These notes follow one small designed protein, a minibinder of 89 residues, as mutations are tried on it. Its target is a ChlI/MoxR AAA lid domain-containing protein from a Planctomycetaceae bacterium; the chain shown may be only one domain of it. All structures here are computed, as is the direction of every binding change, and none has been confirmed by measurement.

Target sequence: MVKDILVEPQLLEYIAKIIVNTRENQFLYLGASPRASLALLTASKAFAAIRGRDFVTPEDIKEASYAVLRHRVMVSPEREMEGLTADEIIKQILETIEIPR

Starting binder sequence: SNREKKIMKKIKKLIKRVKKLQKKVKKQLKDKKLSKRKRQILKFLLKESKETMKSLKKAAKTKDDRGLKDNTQALKILIKAIKIILDDV

Structure prediction before any mutation:
């Protein structure tokens, strides 16, 4: 039933940059986390599969980032007072990372 | 089969590569000049790589083909993430 979903090496690097940048972001706190790399990878493959593809795209990874990270980060008190959500900060992080081509 | 042996050989090479990188991370964590933020990120990545390698070995024992592929790719992601931090040190 589940087919092999292709993830090009450049997209593995894209996921790695997301992990690093979310950890480097001073406005997010990460709690004790399940395996972020596996979670992002498998969620990205699930989005691709749902959409009838046997390969992952950058858009699958972006959607997976919200789905996976939203519940694993806490917004800093400063940003929370400004009304910013985890999703908005995740969006900013994703916008700073160059999509590999 | 020859295909299974080839896959296991690639996994063994990957494990060796990850272990070598883990030693470099442990060495960096002993460097008192390392920033607090980079120390926290390296500790996180080290922990993630250990857990992912454990899952990879379990998938190999149980012949879980999907687990083998997913955990192999997850380790490659972690190698890239560790290298990003180490190159910045």
């Amino acid at each position: 039933m589940v087919k092999d979903i292709l993830v090009e090496p450049q997209l593995l690097e894209y996921i790695a940059k997301i992990i690093v940048n979310t950890r480097e972001n001073q406005f997010l706190y990460l709690g004790a986390s399940p395996r972020a790399s596996l979670a992002l990878l498998t969620a990205s493959k699930a989005f691709a599969a749902i959409r009838g593809r046997d390969f992952v795209t950058p858009e699958d990874i972006k959607e997976a980032s919200y789905a996976v990270l939203r519940h694993r980060v806490m917004v800093s008190p400063e940003r929370e007072m400004e009304g910013l959500t985890a999703d908005e900060i995740i969006k900013q992080i994703l916008e700073t990372i160059e999509i590999p081509r | 089969s020859n295909r299974e042996k080839k896959i296991m050989k690639k996994i063994k090479k990957l494990i060796k590569r990850v272990k070598k990188l883990q030693k470099k991370v442990k060495k960096q964590l002993k460097d008192k000049k390392l920033s607090k933020r980079k120390r926290q990120i390296l500790k996180f990545l080290l922990k993630e790589s250990k857990e992912t390698m454990k899952s990879l070995k379990k998938a190999a024992k149980t012949k879980d083909d999907r687990g083998l592929k997913d955990n192999t790719q997850a380790l490659k992601i972690l190698i890239k993430a560790i290298k990003i931090i180490l190159d910045d040190v």

The starting binder is modelled with its second and third helices against the target. Helix 3 supplies the greasy part of the contact. Binder I77 reaches target L12, I15, A16, S37 and L41, while I84 and I85 continue along the same face to target A16, K17 and V20. Binder A74 sits against target S37 and L38, and K76 and K80 lie over target L12. Charged pairs flank this strip: binder K69 with target D4, and binder D70 with target K45.

Helix 2 covers a more polar region. Binder R37 hydrogen-bonds to the backbone of target E24, I41 rests on target R23 and E24, F44 lies on target R23, and E48 meets target R35 and the backbone of A36. One awkward spot is binder D88, which sits close to target E24, a residue of like charge.

Each variant below is compared with the baseline, meaning the best design so far. Try to guess each result from the heading before reading on.

## Variant 1: A74G

The model says A74G weakens the interface with the target, so the baseline is unchanged. Position 74 is on helix 3, where the alanine packs against target S37 and L38. Glycine has no side chain, and only marginal contact with target S37 and L41 remains. A new salt bridge from binder K80 to target E13 does not make up the difference. The likely reason is the lost methyl group, small as it is.

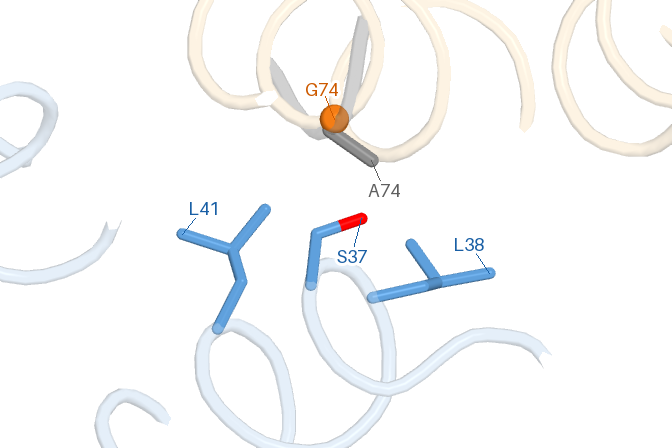
Close-up of A74G with target S37, L38 and L41; the old side chain is gray, the new one orange and the target's residues blue. Here and below, any dashes link polar atoms that lie close in one sampled model; the text goes by what most predictions agree on, which may be fewer bonds.

## Variant 2: I85Y

Predicted affinity for the target after I85Y: sharply reduced. The mutation is dropped. Near the end of helix 3, the isoleucine packs on target V20. Tyrosine turns up against target E24 instead, and neighboring binder I84 loses its contact with target A16. A plausible reading is that a large ring with a polar tip is a poor replacement for a compact greasy side chain beside a valine.

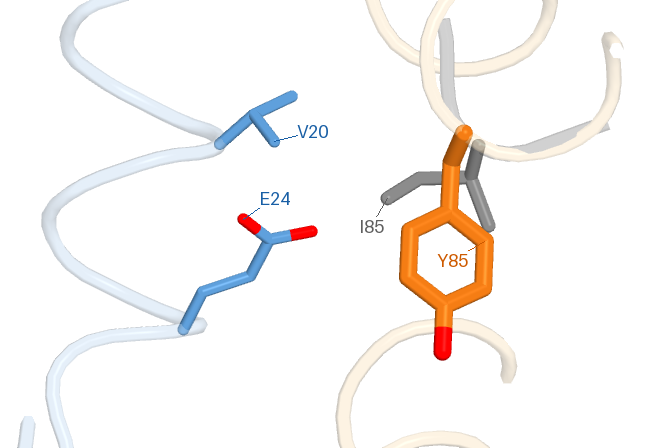
Close-up of I85Y with target V20 and E24.

## Variant 3: I84A

I84A appears to impair binding to the target, by prediction, and the baseline stands. The isoleucine on helix 3 touches target A16, K17 and V20; the alanine holds no steady contact with the target. Binder E48 gains hydrogen bonds to target S37, yet the variant still ranks lower. The inference is about size: alanine is too short to fill the space isoleucine occupied.

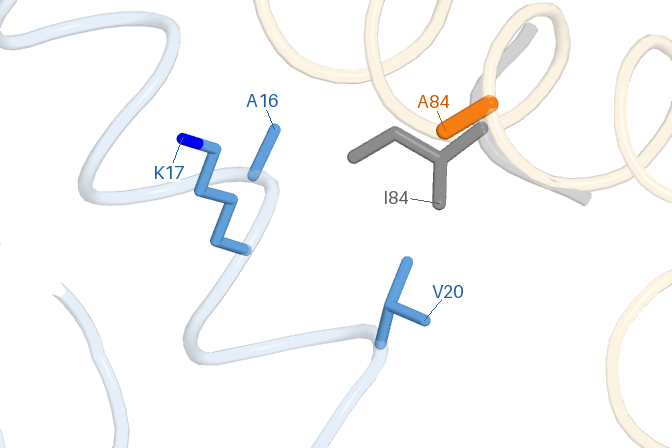
Close-up of I84A with target A16, K17 and V20.

## Variant 4: R37L

Computationally, the binder carrying R37L binds far less favorably than the baseline, which is kept. Position 37 is on helix 2, where the arginine hydrogen-bonds to the backbone of target E24 and also lies against target E24 and Q26. The leucine variant has no reliably modelled pose, so its new contacts cannot be read. What is certain is that leucine can offer neither the positive charge nor the hydrogen bond, which may explain the drop.

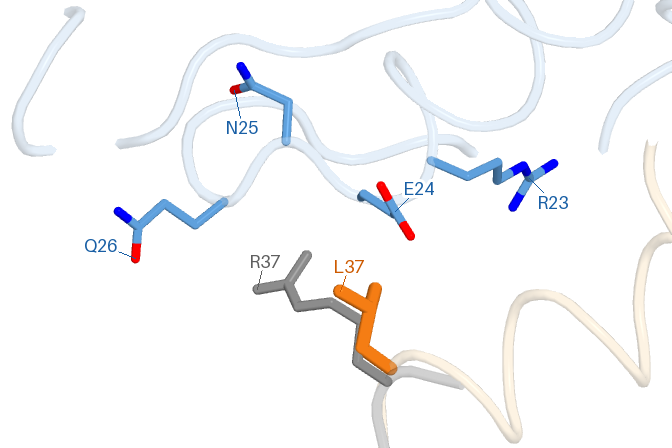
Close-up of R37L, laid onto the earlier design's pose, with target R23, E24, N25 and Q26.

## Variant 5: I77T

The predicted effect of I77T on binding is strongly unfavorable, and the mutation is not carried forward. Binder I77 is in the middle of the helix 3 strip, touching five target residues. Threonine keeps target I15, A16 and S37 but loses the two leucines, L12 and L41. Binder Q73 also lets go of target L41. Threonine is smaller and more polar than isoleucine, which probably suits this greasy surface badly.

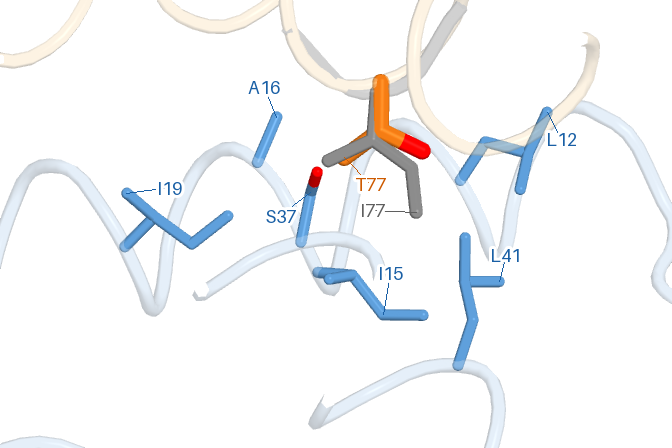
Close-up of I77T with target L12, I15, A16, I19, S37 and L41.

## Variant 6: K80F

The predicted consequence of K80F for complex formation with the target is a gain, and the baseline now carries this mutation. On helix 3, both the lysine and the phenylalanine pack on target L12 and E13, so the partners are the same and the chemistry differs. An aromatic ring is probably a better match for the leucine than a charged chain. Binder E48 also picks up contact with target P34.

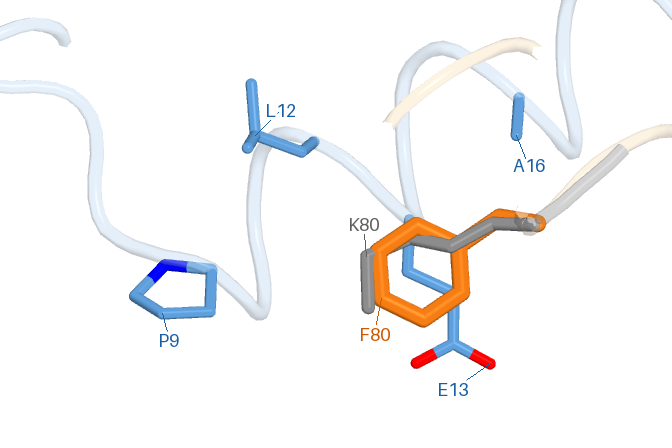
Close-up of K80F with target P9, L12, E13 and A16.

## Variant 7: A74Y/A81Q

The model says A74Y/A81Q weakens the interface with the target, so the K80F baseline stays. Both positions are on helix 3. Y74 keeps target L38 but not S37. Q81 gains a great deal: packing on target A16, V20 and P34, and hydrogen bonds to R23, S37 and the backbone of P34. The whole pose shifts, however, and binder R37 and I41 lose their packing on target E24. The contacts do not settle which mutation is costly.

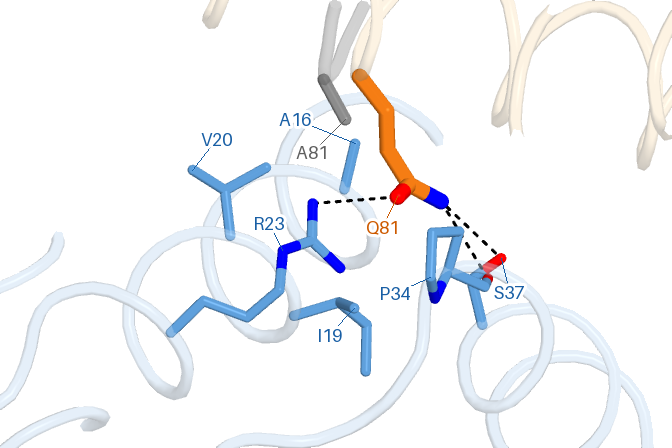
Close-up of A81Q from this variant with target A16, I19, V20, R23, P34 and S37.

## Variant 8: I41D

Predicted affinity for the target after I41D: greatly reduced. The baseline is retained. Binder I41, on helix 2, packs on target R23 and E24. With aspartate there, no confident pose emerges, so there are no new contacts to interpret. A likely factor is the swap of a greasy side chain for a charged one, with target E24 of the same charge nearby.

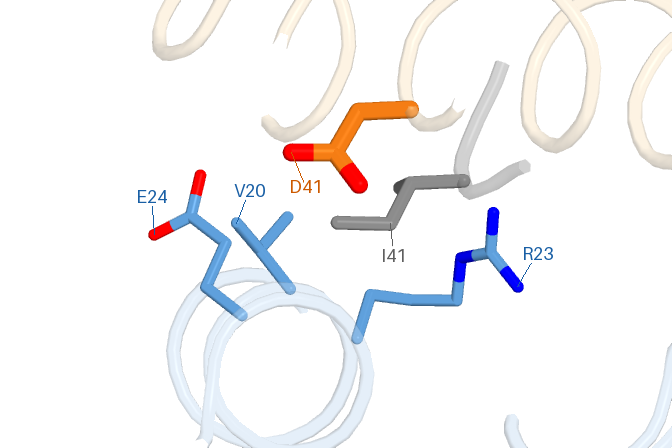
Close-up of I41D with target V20, R23 and E24.

## Variant 9: I41D/A74Y

I41D/A74Y appears to impair binding to the target severely, again by prediction, and neither mutation is kept. This time the pose can be read. D41 forms a salt bridge with target R23, and Y74 packs on target L38. Binder F44 moves from target R23 to P34, while E48 loses its contacts with target P34 and the backbone of R35. The new salt bridge evidently does not compensate in the model, though the pair cannot be separated here.

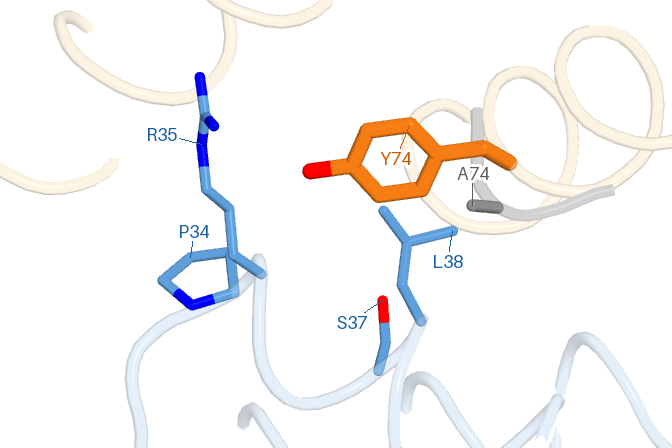
Close-up of A74Y from this variant with target P34, R35, S37 and L38.

## Variant 10: D70L/A81Q

Computationally, the binder carrying D70L/A81Q binds less favorably than the baseline, which does not change. Binder D70, on helix 3, pairs with target K45. Leucine gives up that salt bridge and packs on target L38 and L41. Q81 hydrogen-bonds to target R23 and S37. The lost charge pair is one possible cause, but two mutations were made together.

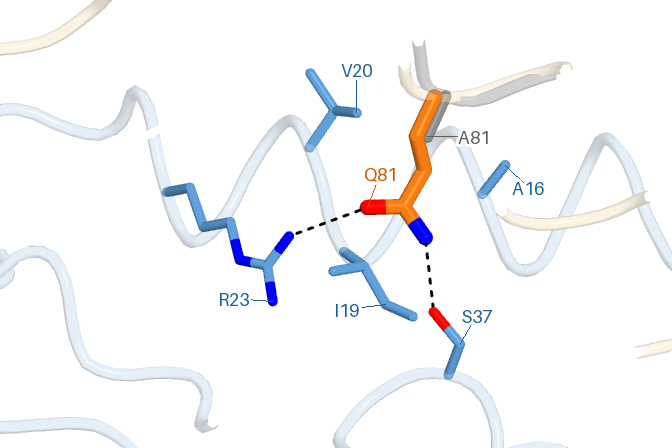
Close-up of A81Q from this variant with target A16, I19, V20, R23 and S37.

## Variant 11: A81Q

The predicted effect of A81Q alone is null, roughly level with the baseline, and it is not adopted. Q81 packs on target A16, I19 and V20 and hydrogen-bonds to R23 and S37, where the alanine has only slight contact. Binder R37 loses its packing on target E24. Perhaps the gains are offset by the cost of holding a flexible polar chain in place. The result also suggests that D70L accounts for most of the loss in the previous variant.

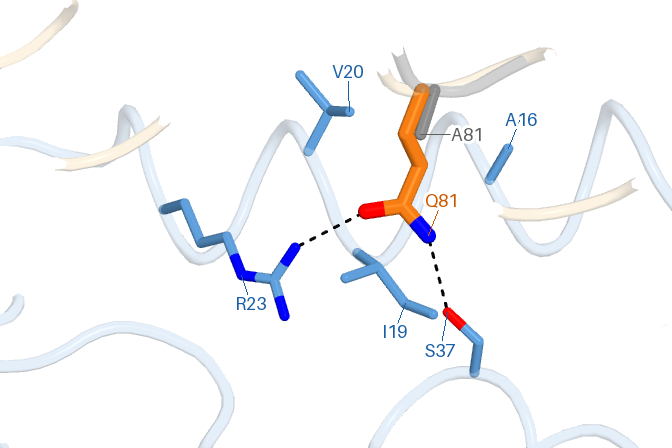
Close-up of A81Q with target A16, I19, V20, R23 and S37.

## Variant 12: R37Q/F44Y

The predicted consequence of R37Q/F44Y for complex formation with the target is a large loss, and the baseline holds. Both positions are on helix 2, where R37 packs on target E24 and F44 on target R23. Neither new side chain has a confident pose. Glutamine lacks arginine's positive charge, which may matter beside a glutamate, but the contribution of F44Y cannot be isolated.

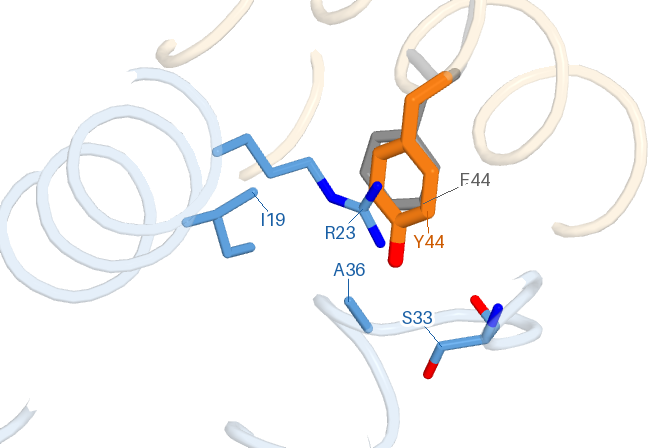
Close-up of F44Y, laid onto the earlier design's pose, with target I19, R23, S33 and A36.

## Variant 13: F44E/A74Y

The model says F44E/A74Y strengthens the interface with the target, and both mutations join K80F in the baseline. On helix 2, E44 makes a salt bridge with target R23 and packs on P34. On helix 3, Y74 hydrogen-bonds to the backbone of target P34 and keeps L38. Binder E48 now pairs with target R35. Opposite charges probably help here, but the two mutations arrive together, so neither can claim the gain.

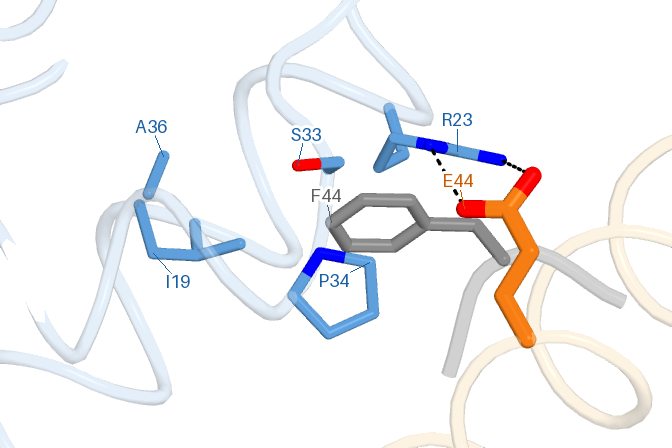
Close-up of F44E with target I19, R23, S33, P34 and A36.

## Variant 14: E44D/E48Q

Predicted affinity for the target after E44D/E48Q: much reduced. The baseline keeps both glutamates. D44 retains the salt bridge with target R23 and the packing on P34. Q48, being neutral, loses the salt bridge with target R35 and rests on P34. That lost charge pair is the clearest change, though the shorter aspartate may also contribute.

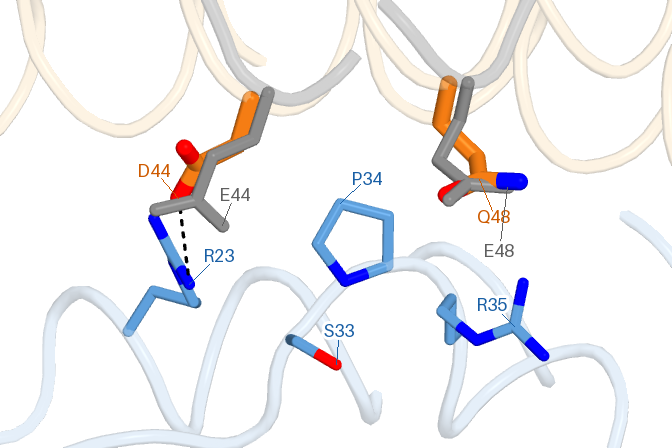
Close-up of E44D/E48Q with target R23, S33, P34 and R35.

## Variant 15: Q40E/L45F

Q40E/L45F appears to have no effect on binding to the target, as far as the model can tell, and the baseline is left alone. Both positions are on helix 2. Q40 only grazes target R23, and E40 makes no steady contact. L45 and F45 both pack on target P34. One greasy side chain has replaced another, which fits the flat result.

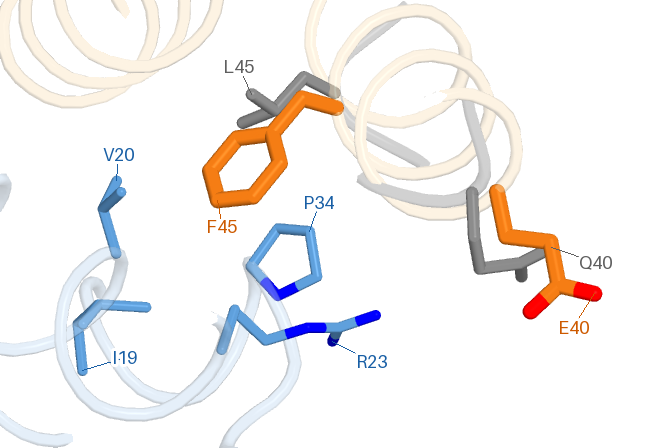
Close-up of Q40E/L45F with target I19, V20, R23 and P34.

## Variant 16: E44S/E48A

Computationally, the binder carrying E44S/E48A binds far less favorably than the baseline, so it is set aside. Neither S44 nor A48 holds a steady contact, and the salt bridges to target R23 and R35 both disappear. The pose shifts, and binder I84 loses target V20. Removing two negative charges that face arginines is the probable cause.

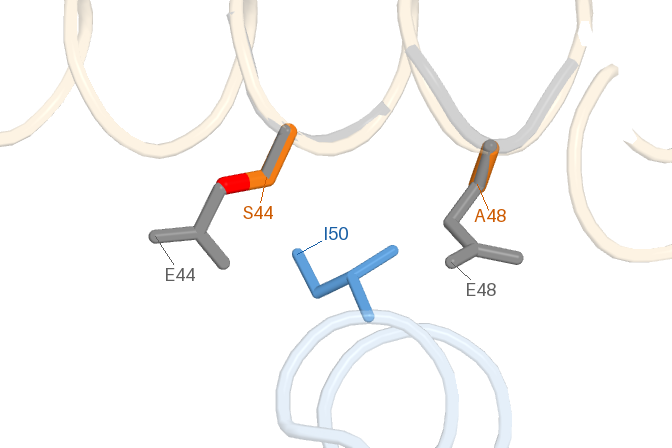
Close-up of E44S/E48A, with the earlier binder laid onto the new pose and target I50 drawn.

## Variant 17: Q28A

The predicted effect of Q28A on binding is null, and the baseline remains. Position 28 is on helix 1, away from the interface, and neither glutamine nor alanine has steady contact with the target. With nothing touched before or after, little change is expected.

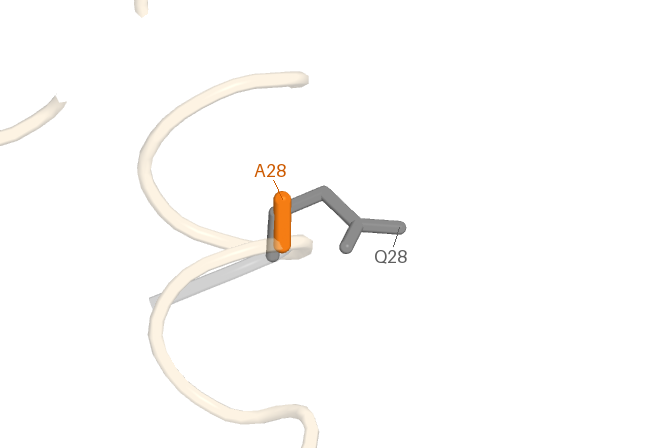
Close-up of Q28A, where no target residue is close enough to be drawn.

## Variant 18: K69N

The predicted consequence of K69N for complex formation with the target is no clear difference, and the mutation is not taken up. Binder K69, on helix 3, forms a salt bridge with target D4. Asparagine is neutral and only brushes target D4 and K45. The likely inference is that this salt bridge adds little to the modelled binding.

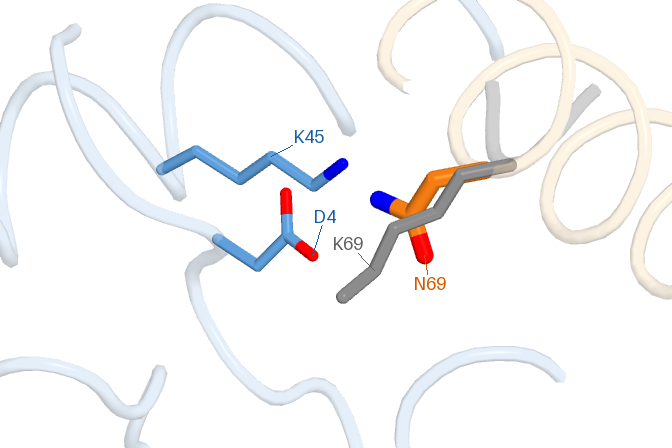
Close-up of K69N with target D4 and K45.

## The final design

The best design overall is the baseline set by variant 13, which carries F44E, A74Y and K80F. It is predicted to bind far better than the starting design, and its modelled interface is confident.

Final binder sequence: SNREKKIMKKIKKLIKRVKKLQKKVKKQLKDKKLSKRKRQILKELLKESKETMKSLKKAAKTKDDRGLKDNTQYLKILIFAIKIILDDV

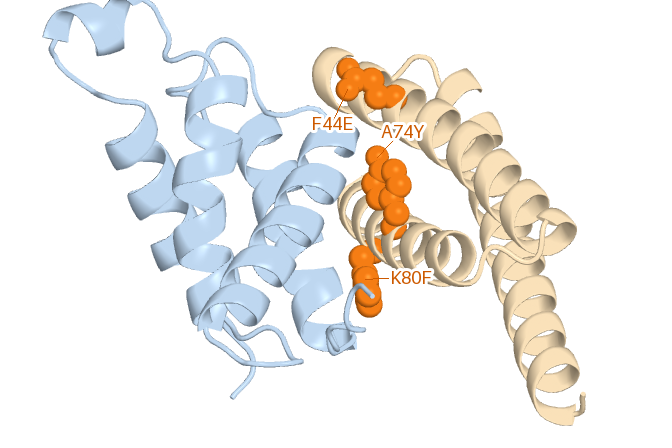
The whole final complex, with the target pale blue, the binder pale orange, and the side chains that differ from the start shown as orange spheres.

## What this target wants from a binder

The predictions favor a greasy strip on helix 3. Positions 77, 84 and 85 face target L12, I15, A16, V20 and L41, and isoleucine does better at each than the one alternative tried: threonine, alanine and tyrosine respectively. Position 80, over target L12, favors phenylalanine over lysine.

Helix 2 faces target R23, P34 and R35, where negative charge looks useful. Glutamates at 44 and 48 pair with the two arginines, and both variants that altered them together are predicted to be much worse. Their separate shares are unknown. Charge is not welcome everywhere on this helix: position 41 favors isoleucine, and aspartate fails there in the model even when it reaches R23. Position 37 favors arginine, although glutamine was tried only alongside F44Y.

Position 74 depends on its surroundings. Glycine is predicted to be worse than alanine, and tyrosine appears in a better design only together with F44E. At position 70, aspartate facing target K45 seems worth keeping, with some doubt because D70L was never tried alone. Positions 28, 69 and 81 tolerate the single changes tried, so added contacts, or a lost salt bridge, need not move the prediction.

The predictions therefore advise against shrinking or polarizing the helix 3 strip, and against stripping the negative charges that face the target's arginines.